# Side-chain replacements in a nanobody against glutaredoxin

Target, glutaredoxin: MADIMLYTLSTCGHCKRTKALLKECDVEYKSTDVDLLEGEEREETIAEVKKCNPRLSFPTLVIGDTVIVGFKENEIREALGK

Starting nanobody (VHH): QVQLVESGGALVQPGGSLRLSCAASGFTLSNYIMRWYRQAPGKEREWVAAISPGDYTTTYEDSVKGRFTISRDDARNTVYLQMNSLKPEDTAVYYCAANRIIVRDDEYILDERDHWGQGTQVTVSS

Predicted structure:
């Protein structure tokens, strides 16, 4: 089972659709609303996102070594094997 | 030149209501996620509520759900926090914050520069 991390904005519609798809696929994942973070945690998390998505856009979904930027249902299902 | 100015903080009795305002100048709110935070004395600042541009989707911290309502009036370039059923635990300096976003087909691009107001004091005294 690959580790799944979802970076989001707190009020982002595309992020909500991604969360809904992950729930439909019945996978466990971690997520964080980057816009709500402060201080060192915020800066570290932004740097993490930029390493895999330099545009700093959301949702950014990391499944193992695969990075999916934006809500892309077919790509997400393929990466999850669903 | 970019400024956020909170107002409306006051001393209120438990169970009372208060409406905070956050007026923006030097930019327009229409492309910004707007947020309220609060900081009680001796505590870390904590997030309270957020509202998106465009569709005005809202999200709240669990302890304020059902009591606080965030709203925005883009024509007046102002964000509000309606606070009802106030408790002594709500005593804090309340801050408004903003981040610009660019909306695309399937993603939001975040401008990581945030803007913060100076804060307005809310005191709920029993």
């Amino acid at each position: 089972m690959a580790d799944i991390m979802l970076y989001t904005l707190s009020t982002c519609g595309h992020c909500k659709r991604t969360k809904a798809l992950l729930k439909e696929c019945d996978v466990e994942y971690k997520s964080t609303d980057v816009d709500l973070l402060e201080g060192e945690e915020r800066e570290e998390t932004i740097a993490e996102v930029k390493k895999c998505n330099p545009r700093l856009s959301f949702p950014t979904l990391v499944i193992g070594d695969t990075v999916i930027v934006g809500f892309k249902e077919n790509e997400i299902r393929e990466a999850l094997g669903k | 030149q970019v400024q956020l100015v909170e107002s409306g903080g006051a001393l209120v009795q438990p169970g009372g209501s208060l409406r905070l305002s956050c007026a923006a100048s030097g930019f327009t709110l229409s492309n910004y996620i707007m947020r309220w935070y609060r900081q009680a004395p001796g505590k870390e600042r904590e997030w309270v509520a957020a509202i998106s541009p465009g569709d005005y989707t809202t999200t709240y911290e669990d302890s304020v759900k059902g009591r606080f309502t965030i709203s925005r009036d883009d024509a007046r370039n102002t964000v509000y926090l309606q606070m009802n059923s106030l408790k002594p635990e709500d005593t804090a300096v309340y801050y408004c914050a903003a981040n610009r976003i660019i909306v695309r087909d399937d993603e939001y691009i975040l401008d990581e520069r945030d803007h913060w107001g100076q804060g307005t004091q809310v005191t709920v005294s029993s």

The site spanned several target loops, including Leu9 to Cys12, Arg55 to Phe58 and Gly70 to Phe71, with His14 alongside. It continued over Asp35, Leu36 and Glu38 to the helical residues Arg42, Ile46 and Lys50. The nanobody's CDR3 ran along the loops, forming backbone hydrogen bonds with target Leu56, Phe58 and Phe71. CDR1 and CDR2 lay near target Leu9, Thr11 and Asp35, while the framework met Leu36 and Glu38.

Residues are numbered sequentially along each chain, not by an antibody scheme. Each replacement was made on the baseline, the best design up to that point. All structures and binding effects were computed, and none was measured experimentally.

## 1. I109Y

Owing to I109Y in CDR3, the complex was predicted to weaken greatly. Ile109 had rested against target Arg55 and Ser57. Tyrosine kept both contacts and added a hydrogen bond to Arg55, but binder Arg35 and Tyr37 lost bonds to the target backbone, and binder Ile33 left target Leu9. Fitting the larger ring may have disturbed the wider interface. Ile109 was retained.

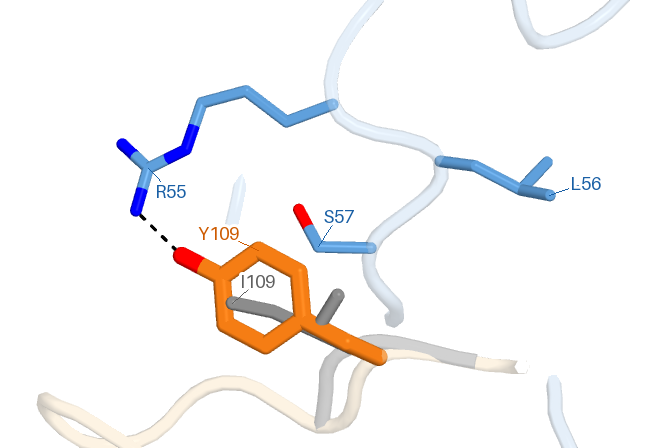
I109Y beside target Arg55, Leu56 and Ser57, with the old side chain gray, the new one orange and target residues blue. Each close-up shows one of several predicted models, with close polar atoms joined by dashes; some don't hold up in repeat predictions, and the text doesn't count them.

## 2. S52Q

Under the CDR2 variant S52Q, interaction with the target was predicted to be disfavoured. Ser52 had only grazed target Thr11, whereas glutamine packed against it and hydrogen-bonded to its backbone and side chain. Binder Ile33 and Leu110 both lost contact with target Leu9, however, which may have outweighed the polar gains. The baseline was unchanged.

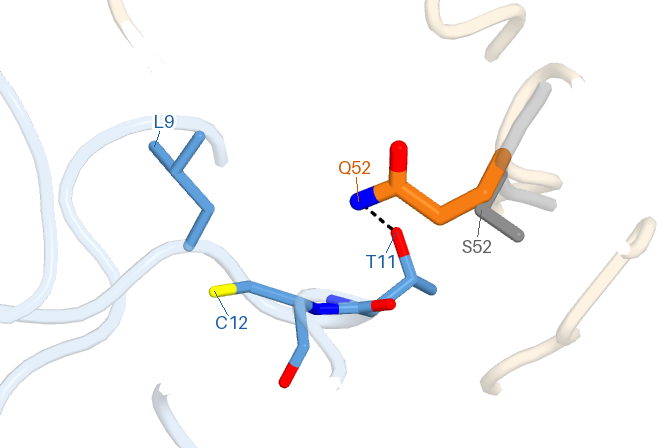
S52Q with target Leu9, Thr11 and Cys12.

## 3. Y108L

When Y108L was introduced in CDR3, the model showed looser binding. Leucine preserved tyrosine's packing against target Leu9 and Cys12 and its backbone bond with Phe58, but did not reach His14. The backbones of binder Arg104 and Glu107 also lost their bonds to that histidine, a possible contribution to the decline. Leucine was not carried forward.

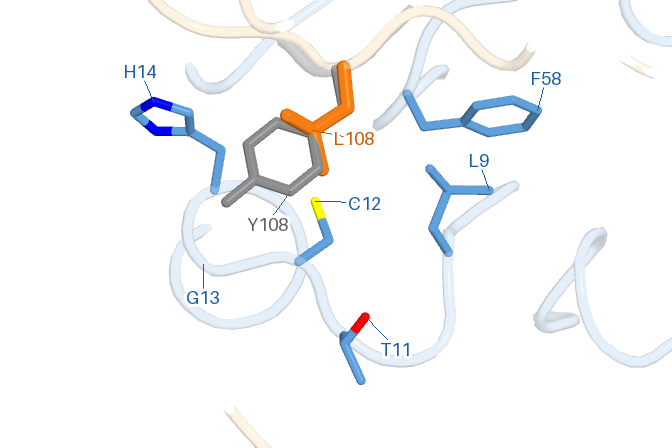
Y108L with target Leu9, Cys12, His14 and Phe58.

## 4. V103I

With V103I in CDR3, the complex was predicted to stay about as stable as before. Neither side chain made lasting contact with the target, so the extra carbon probably had nothing to engage. Packing lost elsewhere, against target Leu9 and Glu38, had little apparent cost. Val103 stayed.

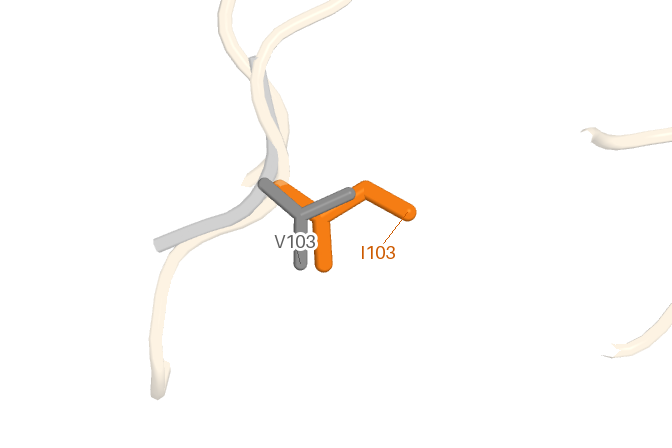
V103I, with no target residue near enough to be drawn.

## 5. I109G

Under the I109G variant, the computed interaction was disfavoured. Isoleucine's packing against target Arg55 and Ser57 gave way to glancing contact with Leu56 and Ser57, and neighbouring binder Leu110 lost its packing against target Leu56. Glycine removes nonpolar surface and frees the backbone, and either effect could have loosened CDR3. Taken with the tyrosine result, this suggested a need for moderate bulk, and Ile109 remained.

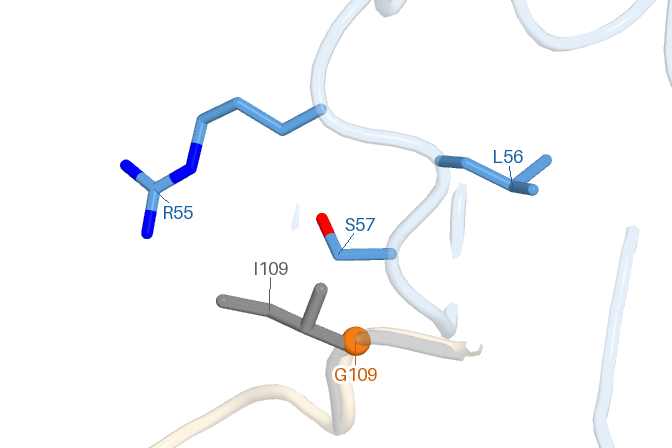
I109G with target Arg55, Leu56 and Ser57.

## 6. N99Y

Introducing N99Y in CDR3 gave much looser predicted binding. Asn99 had scarcely reached target Arg42, while tyrosine packed against it and formed a hydrogen bond. Meanwhile binder Ile33 and Leu110 came away from target Leu9, and binder Tyr37 lost its bond to the target Leu36 backbone. The ring may have pushed the surfaces out of alignment. Asn99 was kept.

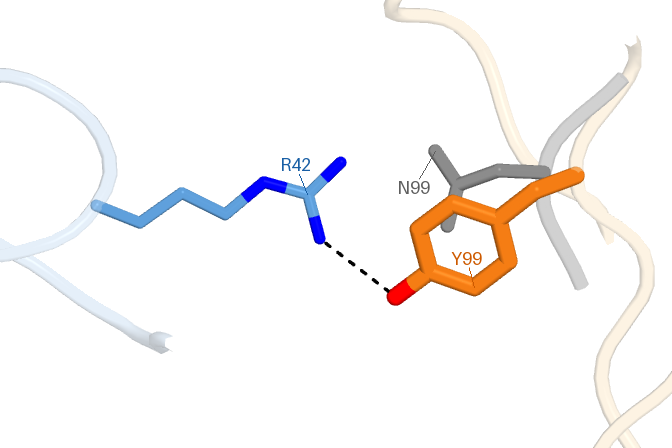
N99Y with target Arg42.

## 7. D114Q

After D114Q in CDR3, the modelled complex held about as well as before. A salt bridge to target Arg42 became a hydrogen bond with added packing, so a neutral polar partner seemed able to stand in for the charge. The baseline kept Asp114.

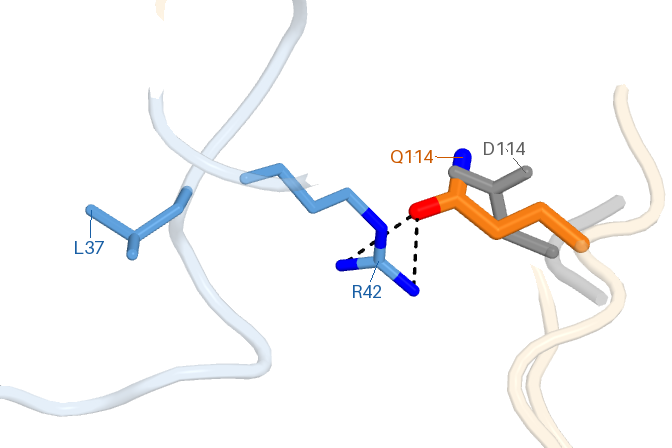
D114Q with target Leu37 and Arg42.

## 8. S52H

Under S52H, interaction was predicted to be less favourable. In place of serine's light touch on target Thr11, histidine packed against Thr11 and Asp35 and hydrogen-bonded to the latter. Contacts shifted widely: some formed with target Arg42 and Lys50, while binder Ile33 left target Leu9 and binder Tyr37 lost its contacts with target Leu36 and Glu38. The ring apparently required an unprofitable rearrangement, and it was not kept.

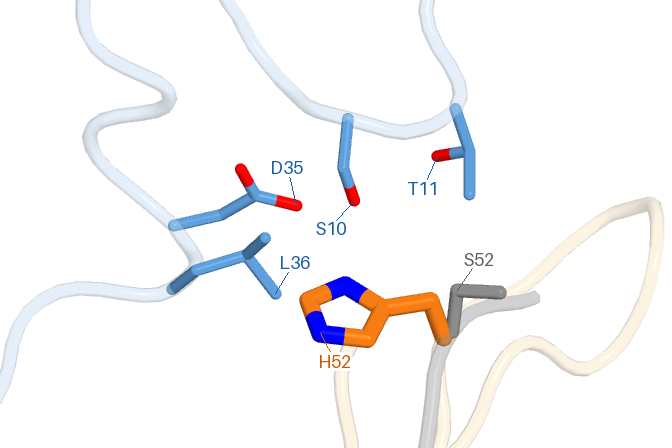
S52H with target Ser10, Thr11, Asp35 and Leu36, the old binder superimposed on the new pose.

## 9. S52Y

When S52Y was introduced, predicted binding became far looser. The complex could not be modelled reliably, so no contacts were available to explain the result, although crowding near target Thr11 was plausible. The starting design remained the baseline.

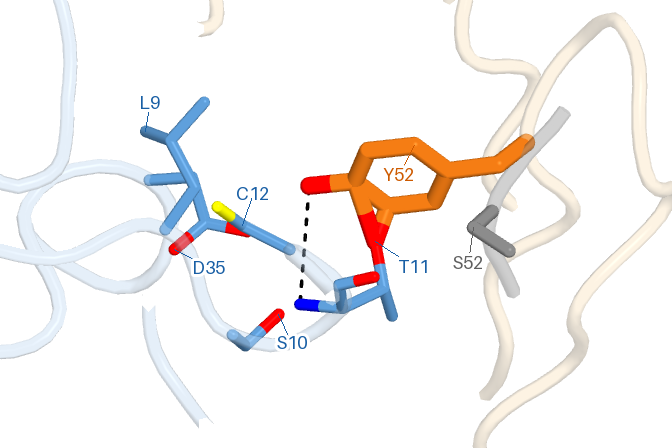
S52Y with target Leu9, Ser10, Thr11, Cys12 and Asp35.

## 10. L110F

Owing to L110F in CDR3, the complex was predicted to strengthen. Like leucine, phenylalanine lay against target Leu9 and Phe58 and made a backbone bond with Leu56, but it traded packing against Leu56 for packing against Asp35. The broad aromatic ring probably filled this largely hydrophobic patch better, offsetting some lost framework contacts. L110F entered the baseline.

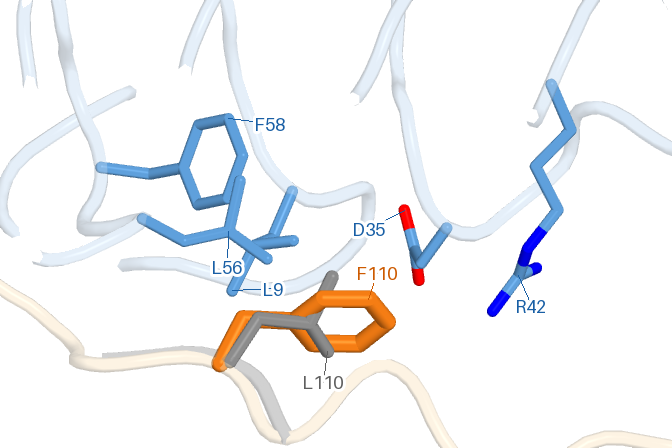
L110F with target Leu9, Asp35, Arg42, Leu56 and Phe58.

## 11. S52E

Under the S52E variant, the modelled interaction was disfavoured. In the new baseline Ser52 already sat against target Thr11, and glutamate did the same without finding a partner for its charge. Binder Thr59 also exchanged a hydrogen bond to the target Ser10 backbone for simple packing. Both effects may have carried a cost. Ser52 was retained.

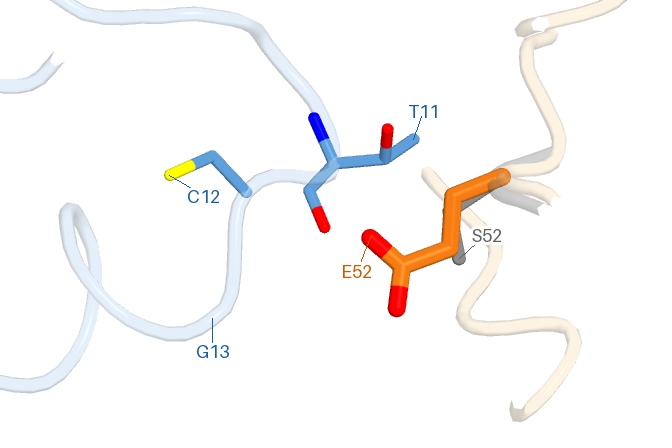
S52E with target Thr11, Cys12 and Gly13.

## 12. S52T

Introducing S52T led to looser computed binding. Threonine maintained the contact with target Thr11, but binder Thr59 again lost its bond to target Ser10, and binder Ile33 left target Leu9. Even an added methyl group seemed too much here, consistent with the larger residues tried. The baseline did not change.

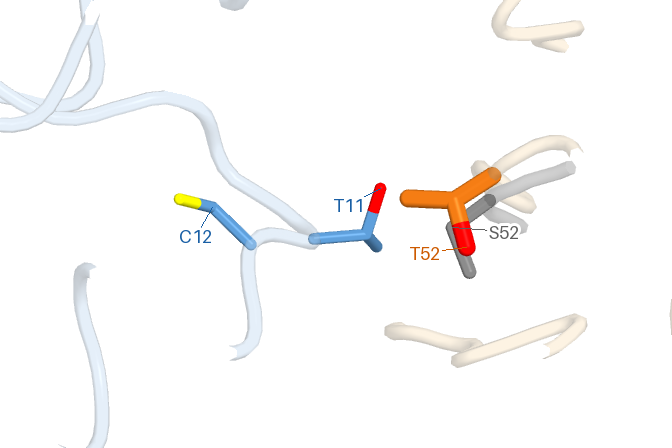
S52T with target Thr11 and Cys12.

## 13. E112P

With E112P in CDR3, the complex was expected to hold much as before. Proline kept the backbone bond to target Arg42 and the contact with Leu56, but gave up glutamate's packing against Ile46 and salt bridge to Lys50. Either these contributed little or proline's rigidity compensated. Glu112 stayed.

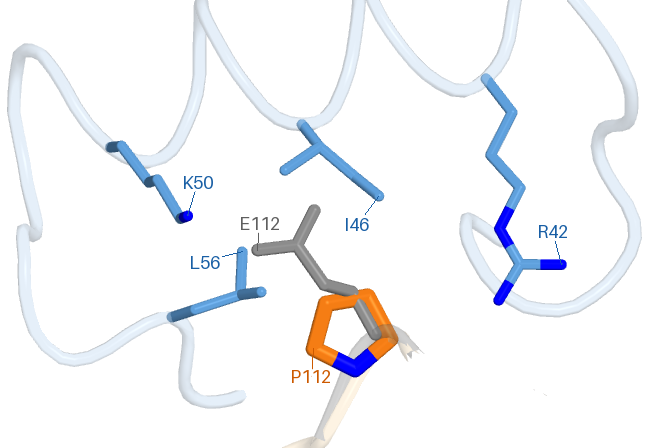
E112P with target Arg42, Ile46, Lys50 and Leu56.

## 14. I33Q

Under the CDR1 variant I33Q, interaction was predicted to be favoured. Isoleucine had leaned on target Leu9; glutamine instead hydrogen-bonded to Thr11 and Asp35 and packed against Asp35. An amide can both donate and accept hydrogen bonds, which likely suited this polar pair. Binder Phe110 also gained contact with target Arg42, although binder Thr59 and Glu112 lost hydrogen bonds. I33Q joined L110F in the baseline.

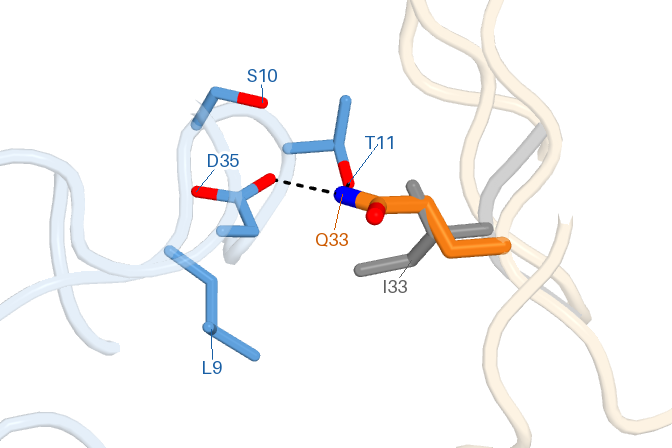
I33Q with target Leu9, Ser10, Thr11 and Asp35.

## 15. A50K

When A50K was introduced in CDR2, the model showed far looser binding. Ala50 had just brushed target Ser10 and Thr11. Lysine formed a salt bridge with target Asp35 and touched Leu36, but packing was lost between binder Asp106 and target Phe71, and between binder Phe110 and target Arg42. Burying a long, charged side chain may have cost more than the bridge returned. Ala50 was kept.

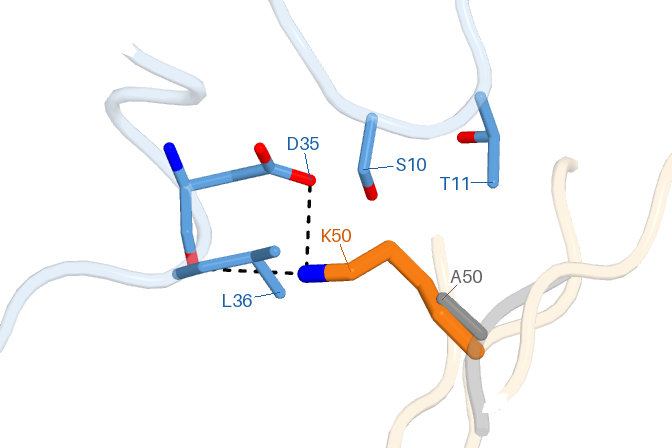
A50K with target Ser10, Thr11, Asp35 and Leu36.

## 16. E107Q

Under E107Q in CDR3, the predicted interaction was essentially unaffected. Glutamine retained the hydrogen bond and packing with target Ser57. The salt bridge to target Arg55 disappeared, while the residue's backbone gained a bond to His14, so the charge appeared replaceable. Glu107 remained.

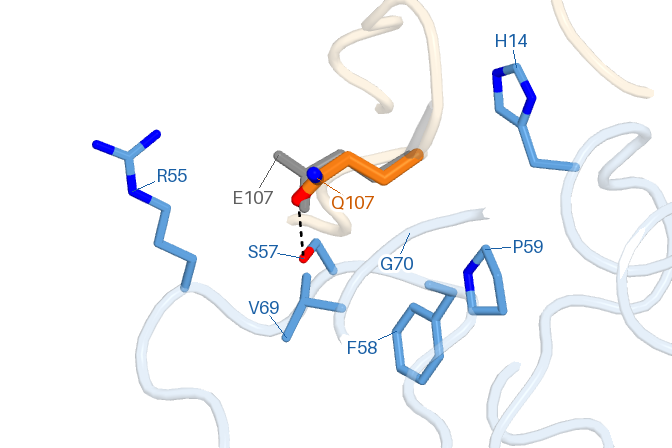
E107Q with target His14, Arg55, Ser57 and Phe58.

## 17. Y108S

Owing to Y108S, the computed complex strengthened. Serine kept the backbone bond with target Phe58 but shed tyrosine's packing against Leu9, Cys12 and His14. No new contact accounted for the gain. Because leucine had fared worse, though on an earlier baseline, removing the ring seemed an incomplete explanation; a small, polar residue may have let CDR3 settle more easily. Y108S was carried forward.

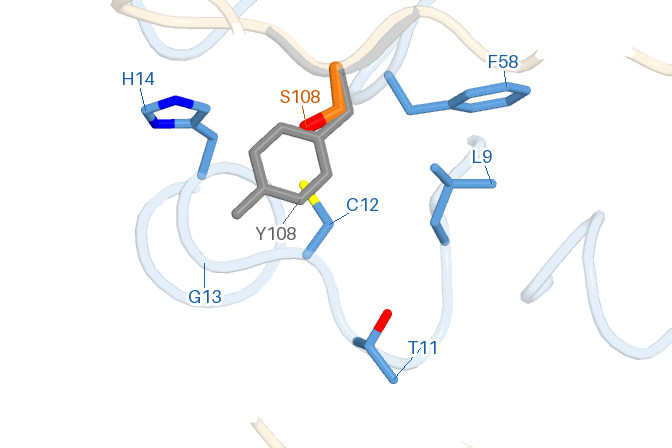
Y108S with target Leu9, Cys12, His14 and Phe58.

## The resulting design

The best design was I33Q/Y108S/L110F. It was predicted to bind far better than the starting nanobody, and its interface was modelled with confidence.

Final sequence: QVQLVESGGALVQPGGSLRLSCAASGFTLSNYQMRWYRQAPGKEREWVAAISPGDYTTTYEDSVKGRFTISRDDARNTVYLQMNSLKPEDTAVYYCAANRIIVRDDESIFDERDHWGQGTQVTVSS

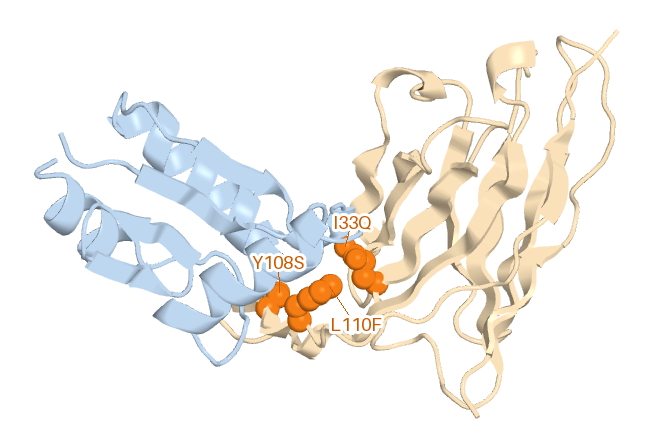
The whole final complex, with the target pale blue, the binder pale orange and the I33Q/Y108S/L110F side chains as orange spheres.

## What this target wants from a binder

The predictions favoured a CDR3 whose backbone, at positions 106, 108 and 110, paired with target Phe71, Phe58 and Leu56. Along it they preferred small, polar serine at 108, medium-sized isoleucine at 109 against target Arg55 and Ser57, and aromatic phenylalanine at 110 over target Leu9 and Phe58. In CDR1 they favoured an amide at 33 linking target Thr11 and Asp35. The salt bridges from binder positions 107, 112 and 114 could each be given up singly with little predicted change.

The models argued against enlarging binder Ser52, and against lysine at 50, tyrosine at 99, leucine at 108, and tyrosine or glycine at 109. Several of these added a hydrogen bond or salt bridge while contacts elsewhere were lost, so a new local bond was not enough on its own to improve predicted binding.